# Nanobody design against a Cytophagales tRNA methyltransferase

This site on tRNA1(Val) (adenine(37)-N6)-methyltransferase from Cytophagales posed a mixed chemical problem. Its strands and loops set aromatic and aliphatic side chains beside lysines, arginines and exposed backbone groups. A binder had to cover the greasy surfaces without leaving buried polar groups short of partners.

Target sequence: MNPAPAPKRQKNTFFQFKQFRVEQERCALKVCTDACTLGAWAPVDNVATALDIGTGTGLLALMLAQRAPQARIDAVELEADAAAQARDNVRHSPWAERIQVHAESIQAFAARTSTRYDLIVSNPPFYQNSLRSPGTARRAALHGDTLPLATLAQLATDLLQPAGRLAVLLPPGEAVSVATLLREHGWFPVKRLYLHEREEAPCLRHLQLFCRDRRGVQEETLYVRTAAQHYTDAYRRLLRDFYLIF

Starting nanobody (VHH), 124 residues: QVQLVESGGGLVQPGGSLRLSCAASGFTLSDYLMGWFRQDPGKEREFVAALGLSGDNTAYADSVKGRFTISRDNAKNTLYLQMNNPKPEDTAVYYCARGAKDSAVFSDDEIDYWGQGTQVTVSS

Modelled complex:
Amino acid sequence: MNPAPAPKRQKNTFFQFKQFRVEQERCALKVCTDACTLGAWAPVDNVATALDIGTGTGLLALMLAQRAPQARIDAVELEADAAAQARDNVRHSPWAERIQVHAESIQAFAARTSTRYDLIVSNPPFYQNSLRSPGTARRAALHGDTLPLATLAQLATDLLQPAGRLAVLLPPGEAVSVATLLREHGWFPVKRLYLHEREEAPCLRHLQLFCRDRRGVQEETLYVRTAAQHYTDAYRRLLRDFYLIF
Amino acid sequence: QVQLVESGGGLVQPGGSLRLSCAASGFTLSDYLMGWFRQDPGKEREFVAALGLSGDNTAYADSVKGRFTISRDNAKNTLYLQMNNPKPEDTAVYYCARGAKDSAVFSDDEIDYWGQGTQVTVSS
């Protein structure tokens, strides 16, 4: 008698939000808490044009389209299969006419576009190993697996309107590095959000908003859950228009 | 023992109406994210409607907005889907779904119980 087969390994096939659905091969079981936070947190006031760098499944572009009903959104994704998934998610959404997915490198897109943006958002990919060595970073750059942080600073200068804003989600170390590079290019932080899963957990991500005006930084901390494992009121308010449970 | 039992399916004429019920036992329905999905043979299961914990927080697939209404009766511990003006495209097996405790959205990992399904057929 053959032994029973091992349990099937889980693949996530979809995430259903209030107004749209995201299908993808793999995503964190927490519905990509950090990416959803960025999409809900980034400012959309007076945004007519937005750019999502490294769109993946199209999640950020879809969230922006929901929040900014007049905005036209360009979403750039280098990996062809991911870009195809983003196009499918956009096609099935209510906002297909306002979102364009571009399957190319951000450098190629920047070289050909004449559009300048009111808002750029990015949840750039980063290595699983957050303590990068020079060899690891060099190898990843040669394979095109990540967006170099210096490139992001230059892209902000090339692609933003003078009054435009950049919203970036990064781990704490990379967030400090990108803020230094952006400052050298004349982009200054004006808001910063420290994201934690719970009060006692380490800071998971920094969300930072940059613009040309130096106005000092408003800092916030956001906890997803309380010690009792309930969603915090702040998180519920932030994601109310997206999460089915809220 | 958690159970979800759908009823109320059947044949309906275009432009008519039908109400699906999902009787829940083994848990309090208003403590969980609840929803309706449907499936045509050979296709993936499709989201139809969801009801949040407050009962006022609803979401609908674009294809059913304005025609279908999700609701519940807490005294009967029963979820409903009112299907008004059904179209032939609404023909499917309809499933009641419960989200896992504190699930924010529906996903493969976040739906912990499905009903057995009830067939709805809209004549052409």

All structures and binding effects were computed, and none was tested by experiment. Numbering runs sequentially along each chain and follows no antibody scheme. Every mutation was in the nanobody.

In the starting model, CDR3 lay along the target strand from Thr13 to Gln16 and reached the target loop from Tyr243 to Ile245. CDR1, CDR2 and the framework supplied flanking contacts. Each candidate was built on, and compared with, the best design so far, called the current lead.

1. Asn57Gln + Asp102Arg + Asp108Tyr scored below the starting design. Asn57 in CDR2 had hydrogen-bonded to target Lys18 and Phe246, while in CDR3 the Asp102 backbone had bonded to target Tyr231 and Asp108 to target Thr13. The candidate could not be placed reliably, so its contacts were unknown and no single mutation could be blamed.

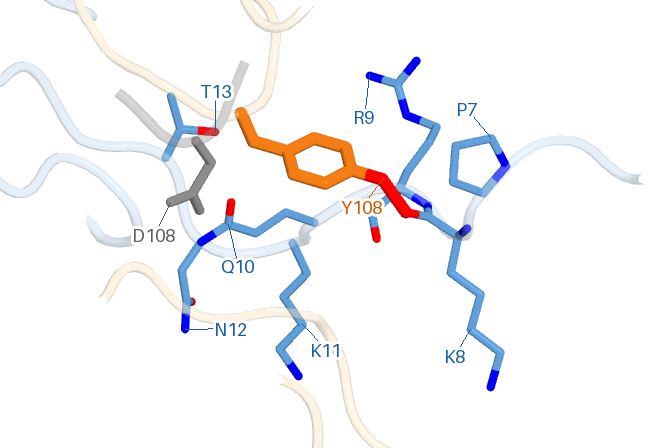
Asp108Tyr is shown by target residues Pro7 to Thr13, with the old side chain gray, the new one orange and the target blue. Here and below, any dashes link polar atoms that lie close in one sampled model; the text follows the consensus of the predictions, so the two can differ.

2. Asp109Ile gave a large predicted gain and became the current lead. The CDR3 aspartate had made no lasting contact, whereas isoleucine rested against target Thr13 and Phe15. Covering this strand surface with a branched hydrocarbon probably explained the benefit. Elsewhere, framework Phe47 gained contact with target Phe14 and Arg21, Leu53 formed a backbone hydrogen bond with target Leu244, and Asn57 lost its bond to target Phe246.

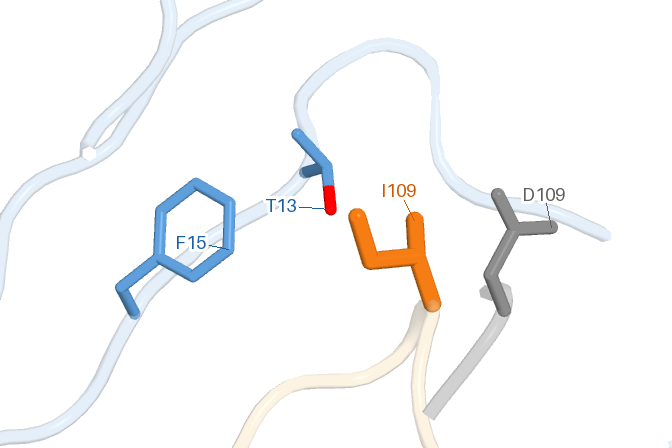
Asp109Ile is shown with target Thr13 and Phe15, the old binder laid onto the new pose.

3. Ala104Pro left predicted binding essentially unchanged. Like alanine, proline at this CDR3 position lay against target Tyr243 and kept backbone hydrogen bonds with target Leu244 and Ile245. A new salt bridge between binder Asp102 and target Arg225 brought no evident benefit, and the current lead was retained.

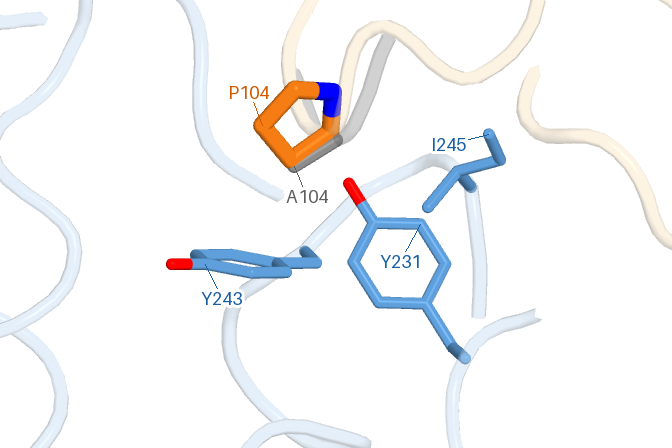
Ala104Pro is shown with target Tyr231, Tyr243 and Ile245.

4. Ala104Pro + Asp108Asn + Glu110Tyr scored above the current lead, and all three mutations were carried forward. Glu110 in CDR3 had lacked a steady partner, but tyrosine lay against target Phe15 and Lys30 and hydrogen-bonded to the target Val31 backbone. Asn108 exchanged a bond to target Thr13 for one to the target Asn12 backbone while still holding target Phe14. Pro104 preserved the alanine's contacts, though Val105 lost touch with target Tyr243. Since proline alone had been neutral, the gain probably involved the other two mutations, whose shares were not separated.

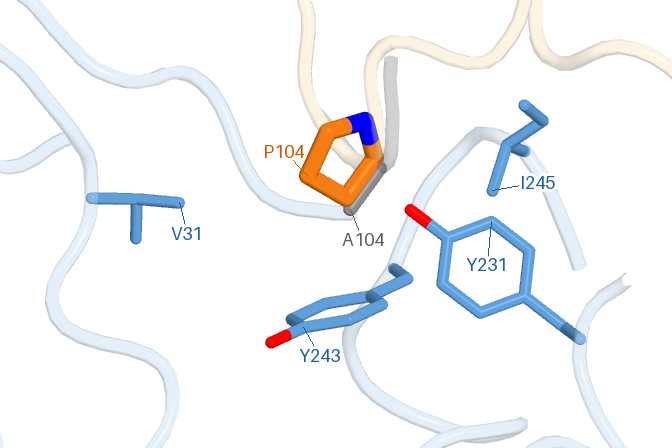
Ala104Pro is shown with target Val31, Tyr231, Tyr243 and Ile245.

5. With Val105Trp + Asn108Leu, predicted binding was much weaker. Valine had fitted against target Phe15, Gln16 and Phe17; tryptophan reached target Val31 and Tyr243 but left Gln16. Leucine, lacking an amide, gave up the hydrogen bonds to target Asn12 and Phe14 and only grazed that stretch. Binder Leu53 and Pro104 also lost their backbone bonds to target Leu244. The added packing apparently did not repay the lost hydrogen bonds.

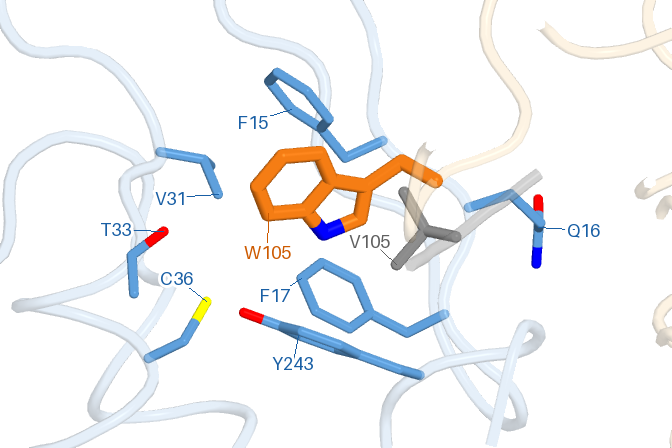
Val105Trp is shown among target residues including Phe15, Gln16, Phe17, Val31 and Tyr243.

6. Gly52Ile + Asp102Trp + Ser103Ile produced a large predicted loss. Gly52 in CDR2 and Ser103 in CDR3 had only brushed target Leu244 and Ile245, respectively, and the Asp102 backbone had bonded to target Tyr231. Three larger side chains may have crowded this region, but no dependable pose emerged to confirm it.

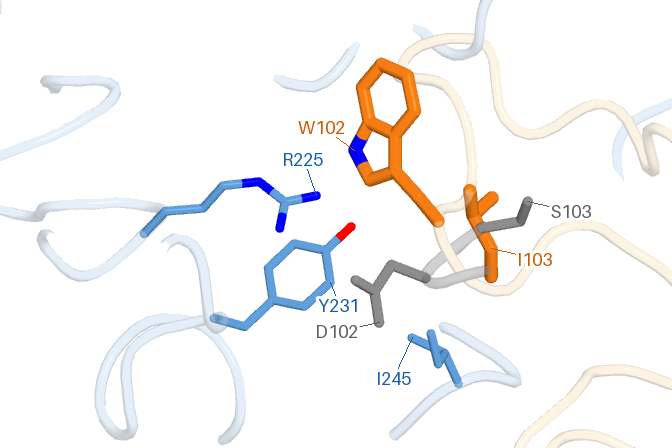
Asp102Trp + Ser103Ile is shown on the earlier design's pose with target Arg225, Tyr231 and Ile245.

7. Ser103Phe + Phe106Lys was expected to reduce affinity sharply. Phe106 in CDR3 had leaned on target Phe14 and paired its backbone with target Gln16, while Ser103 had made little contact. Replacing an aromatic partner with a charge was a plausible cause, although the candidate's placement was uncertain and Phe103 may also have contributed.

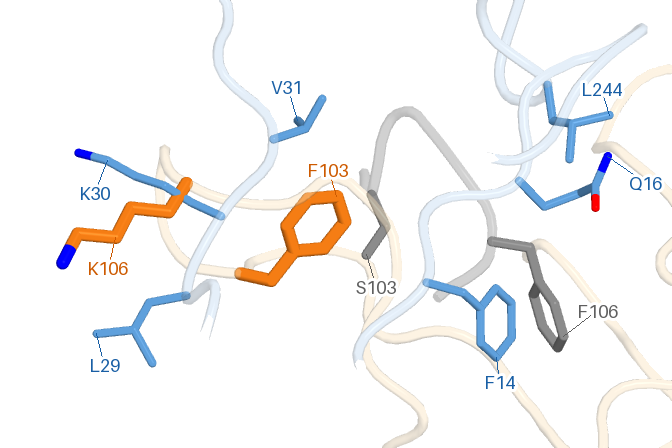
Ser103Phe + Phe106Lys is shown on the earlier design's pose near target Phe14, Gln16, Lys30 and Leu244.

8. Ala59Gln scored far below the current lead. The CDR2 alanine had simply touched target Gln16. Glutamine kept that contact, reached target Lys18 and hydrogen-bonded to both residues. These richer contacts did not explain the loss, a reminder that extra hydrogen bonds need not improve a design.

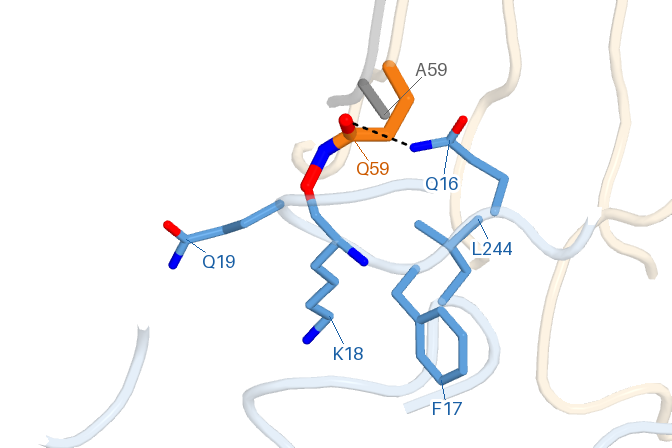
Ala59Gln is shown with target Gln16 to Gln19 and Leu244.

9. Leu53Tyr + Ser103Gly greatly reduced predicted binding. In CDR2, tyrosine still met target Ile245, but the backbone bond to target Leu244 disappeared, and Gly103 had no stable contact. Binder Asn57 and Ala59 picked up target Leu244, while Phe47 parted from target Arg21 and Phe106 from target Phe14. Such scattered changes suggested that the binder had shifted on the site.

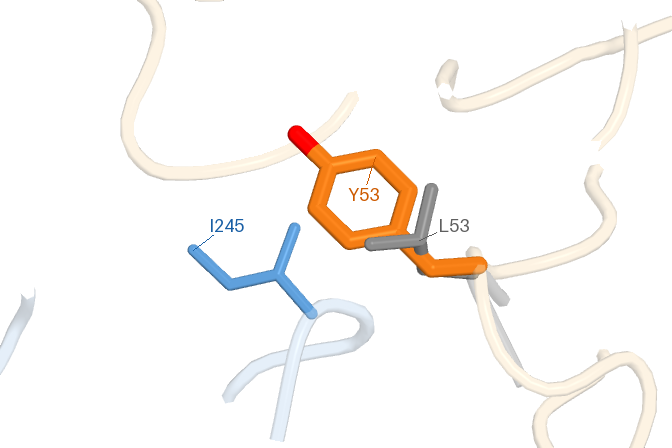
Leu53Tyr is shown with target Ile245, the old binder laid onto the new pose.

10. For Pro104Gly, the predicted loss was large. Glycine kept the backbone bonds to target Leu244 and Ile245 and added one to target Tyr231, but no longer covered target Tyr243. Further along CDR3, Val105 lost target Gln16, Phe106 lost target Phe14, and Tyr110 lost its bond to target Val31. Alanine and proline had performed alike, so this position probably needed a small side chain for packing and to restrain the loop.

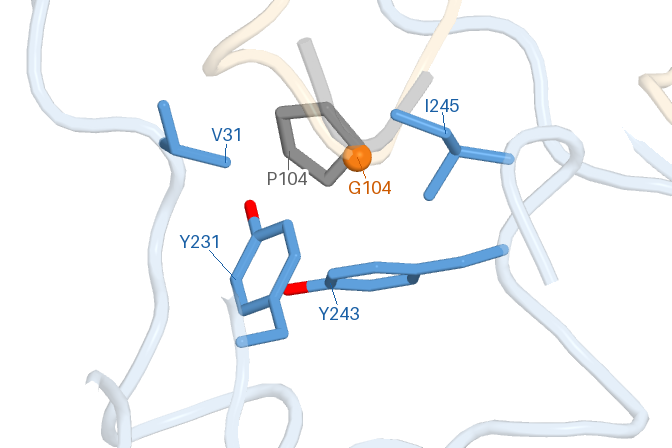
Pro104Gly is shown with target Val31, Tyr231, Tyr243 and Ile245.

11. Leu53Tyr + Ser103Trp + Ile109Glu made predicted binding much weaker. Glu109 formed a salt bridge with target Lys30 but surrendered isoleucine's contacts with target Phe15 and Leu29. Trp103 reached target Phe15, and Tyr53 again lacked the backbone bond to target Leu244. Binder Phe47, Phe106 and Tyr110 also lost interactions. The result fitted a hydrophobic preference at position 109 without isolating it.

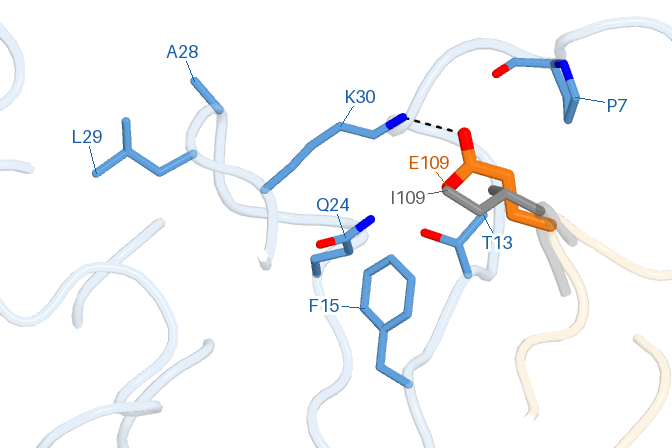
Ile109Glu is shown among target residues including Thr13, Phe15, Leu29 and Lys30.

12. Tyr110Ile alone scored far below the current lead. Tyrosine had combined packing against target Phe15 and Lys30 with a hydrogen bond to the target Val31 backbone. Isoleucine is shorter and has neither ring nor hydroxyl, so hydrophobicity alone seemed insufficient, though modelling gave no trustworthy view of the new contacts.

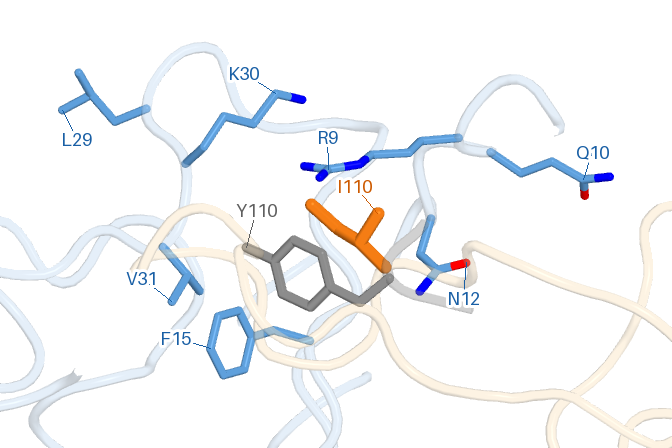
Tyr110Ile is shown among target residues including Phe15, Leu29, Lys30 and Val31.

13. Leu53Trp + Pro104Gly + Ser107Gly was expected to reduce affinity greatly. Leu53 and Pro104 had both held target Leu244 and Ile245, and Ser107 in CDR3 had bonded to the target Phe14 backbone and touched target Phe15. The new binding geometry remained unresolved. Because Pro104Gly had been damaging by itself, little could be concluded about the other two mutations.

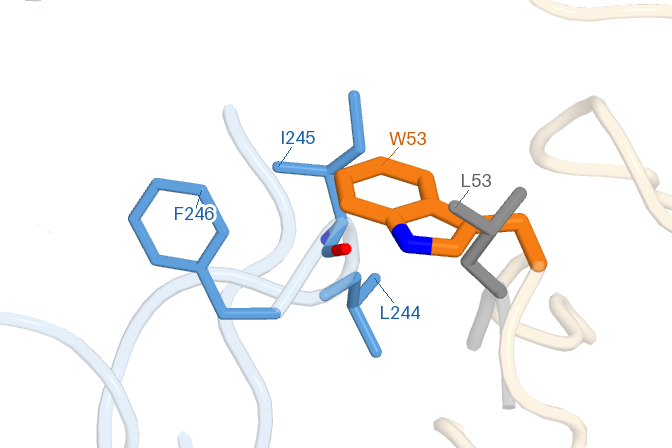
Leu53Trp is shown on the earlier design's pose with target Leu244, Ile245 and Phe246.

14. With Ser103Trp + Phe106Ser + Ile109Thr, predicted binding was strongly reduced. Phe106 had covered target Phe14, and Ile109 had covered target Thr13, Phe15 and Leu29. Smaller, polar replacements probably weakened this packing, but without a reliable complex their effects and that of the bulky Trp103 remained conjecture.

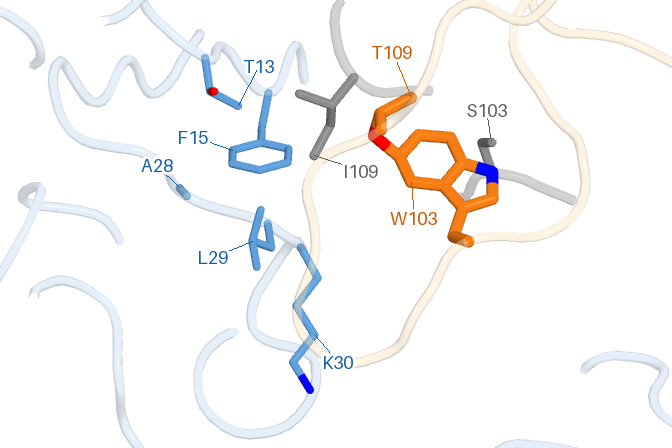
Ser103Trp + Ile109Thr is shown on the earlier design's pose near target Thr13, Phe15, Leu29 and Lys30.

15. Gly99Ala + Ala100Glu improved predicted binding and became the current lead. Neither CDR3 position made steady contact with the target before or after, so the contacts did not account for the gain. An indirect effect on loop shape was possible, but neither mutation was tried alone.

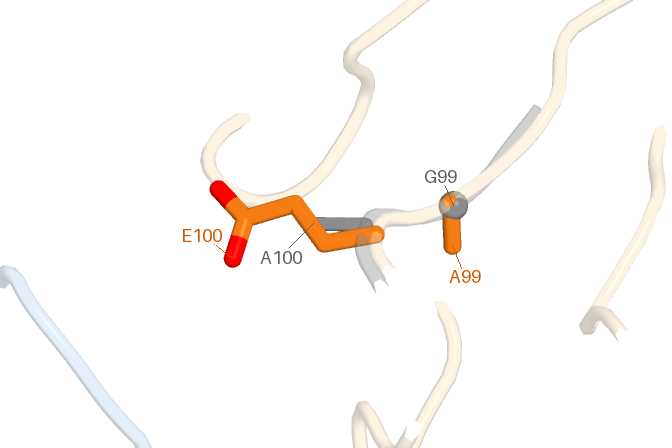
Gly99Ala + Ala100Glu is shown with no target residue close enough to be drawn.

Candidate 15 was the best design overall. It carried Gly99Ala + Ala100Glu + Ala104Pro + Asp108Asn + Asp109Ile + Glu110Tyr, scored far above the starting nanobody and had a confidently modelled interface.

Final sequence: QVQLVESGGGLVQPGGSLRLSCAASGFTLSDYLMGWFRQDPGKEREFVAALGLSGDNTAYADSVKGRFTISRDNAKNTLYLQMNNPKPEDTAVYYCARAEKDSPVFSNIYIDYWGQGTQVTVSS

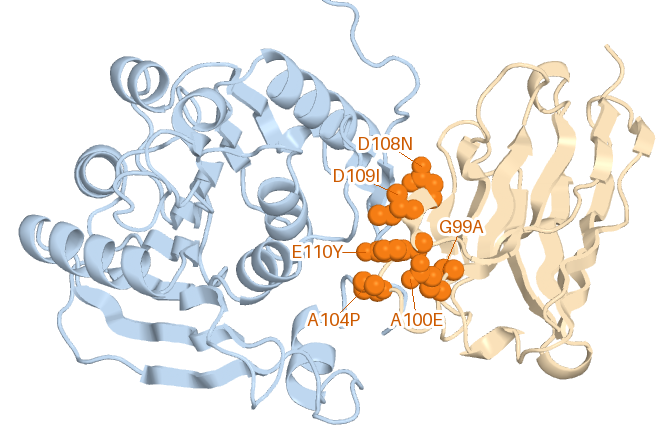
The whole final complex is shown with the target pale blue, the binder pale orange and the side chains that differ from the start as orange spheres.

The predictions favored a binder whose CDR3 positions 104 to 110 covered the target's aromatic residues while hydrogen-bonding to its backbone. The clearest preferences were proline or alanine at 104 beside target Tyr243, hydrophobic isoleucine at 109 against target Phe15, and tyrosine at 110, offering both a ring and a hydrogen bond. Combined mutations gave less direct support for compact Val105, aromatic Phe106 and polar Asn108. Binder Ser107 helped hold the target strand, framework Phe37 and Phe47 met target Phe14, and CDR2 did best with leucine at 53 and alanine at 59.

The changes to avoid were glycine at 104, isoleucine at 110 and glutamine at 59. Combinations that added bulk at 52, 53, 102, 103 or 105, or made 106 or 109 polar, also brought predicted losses.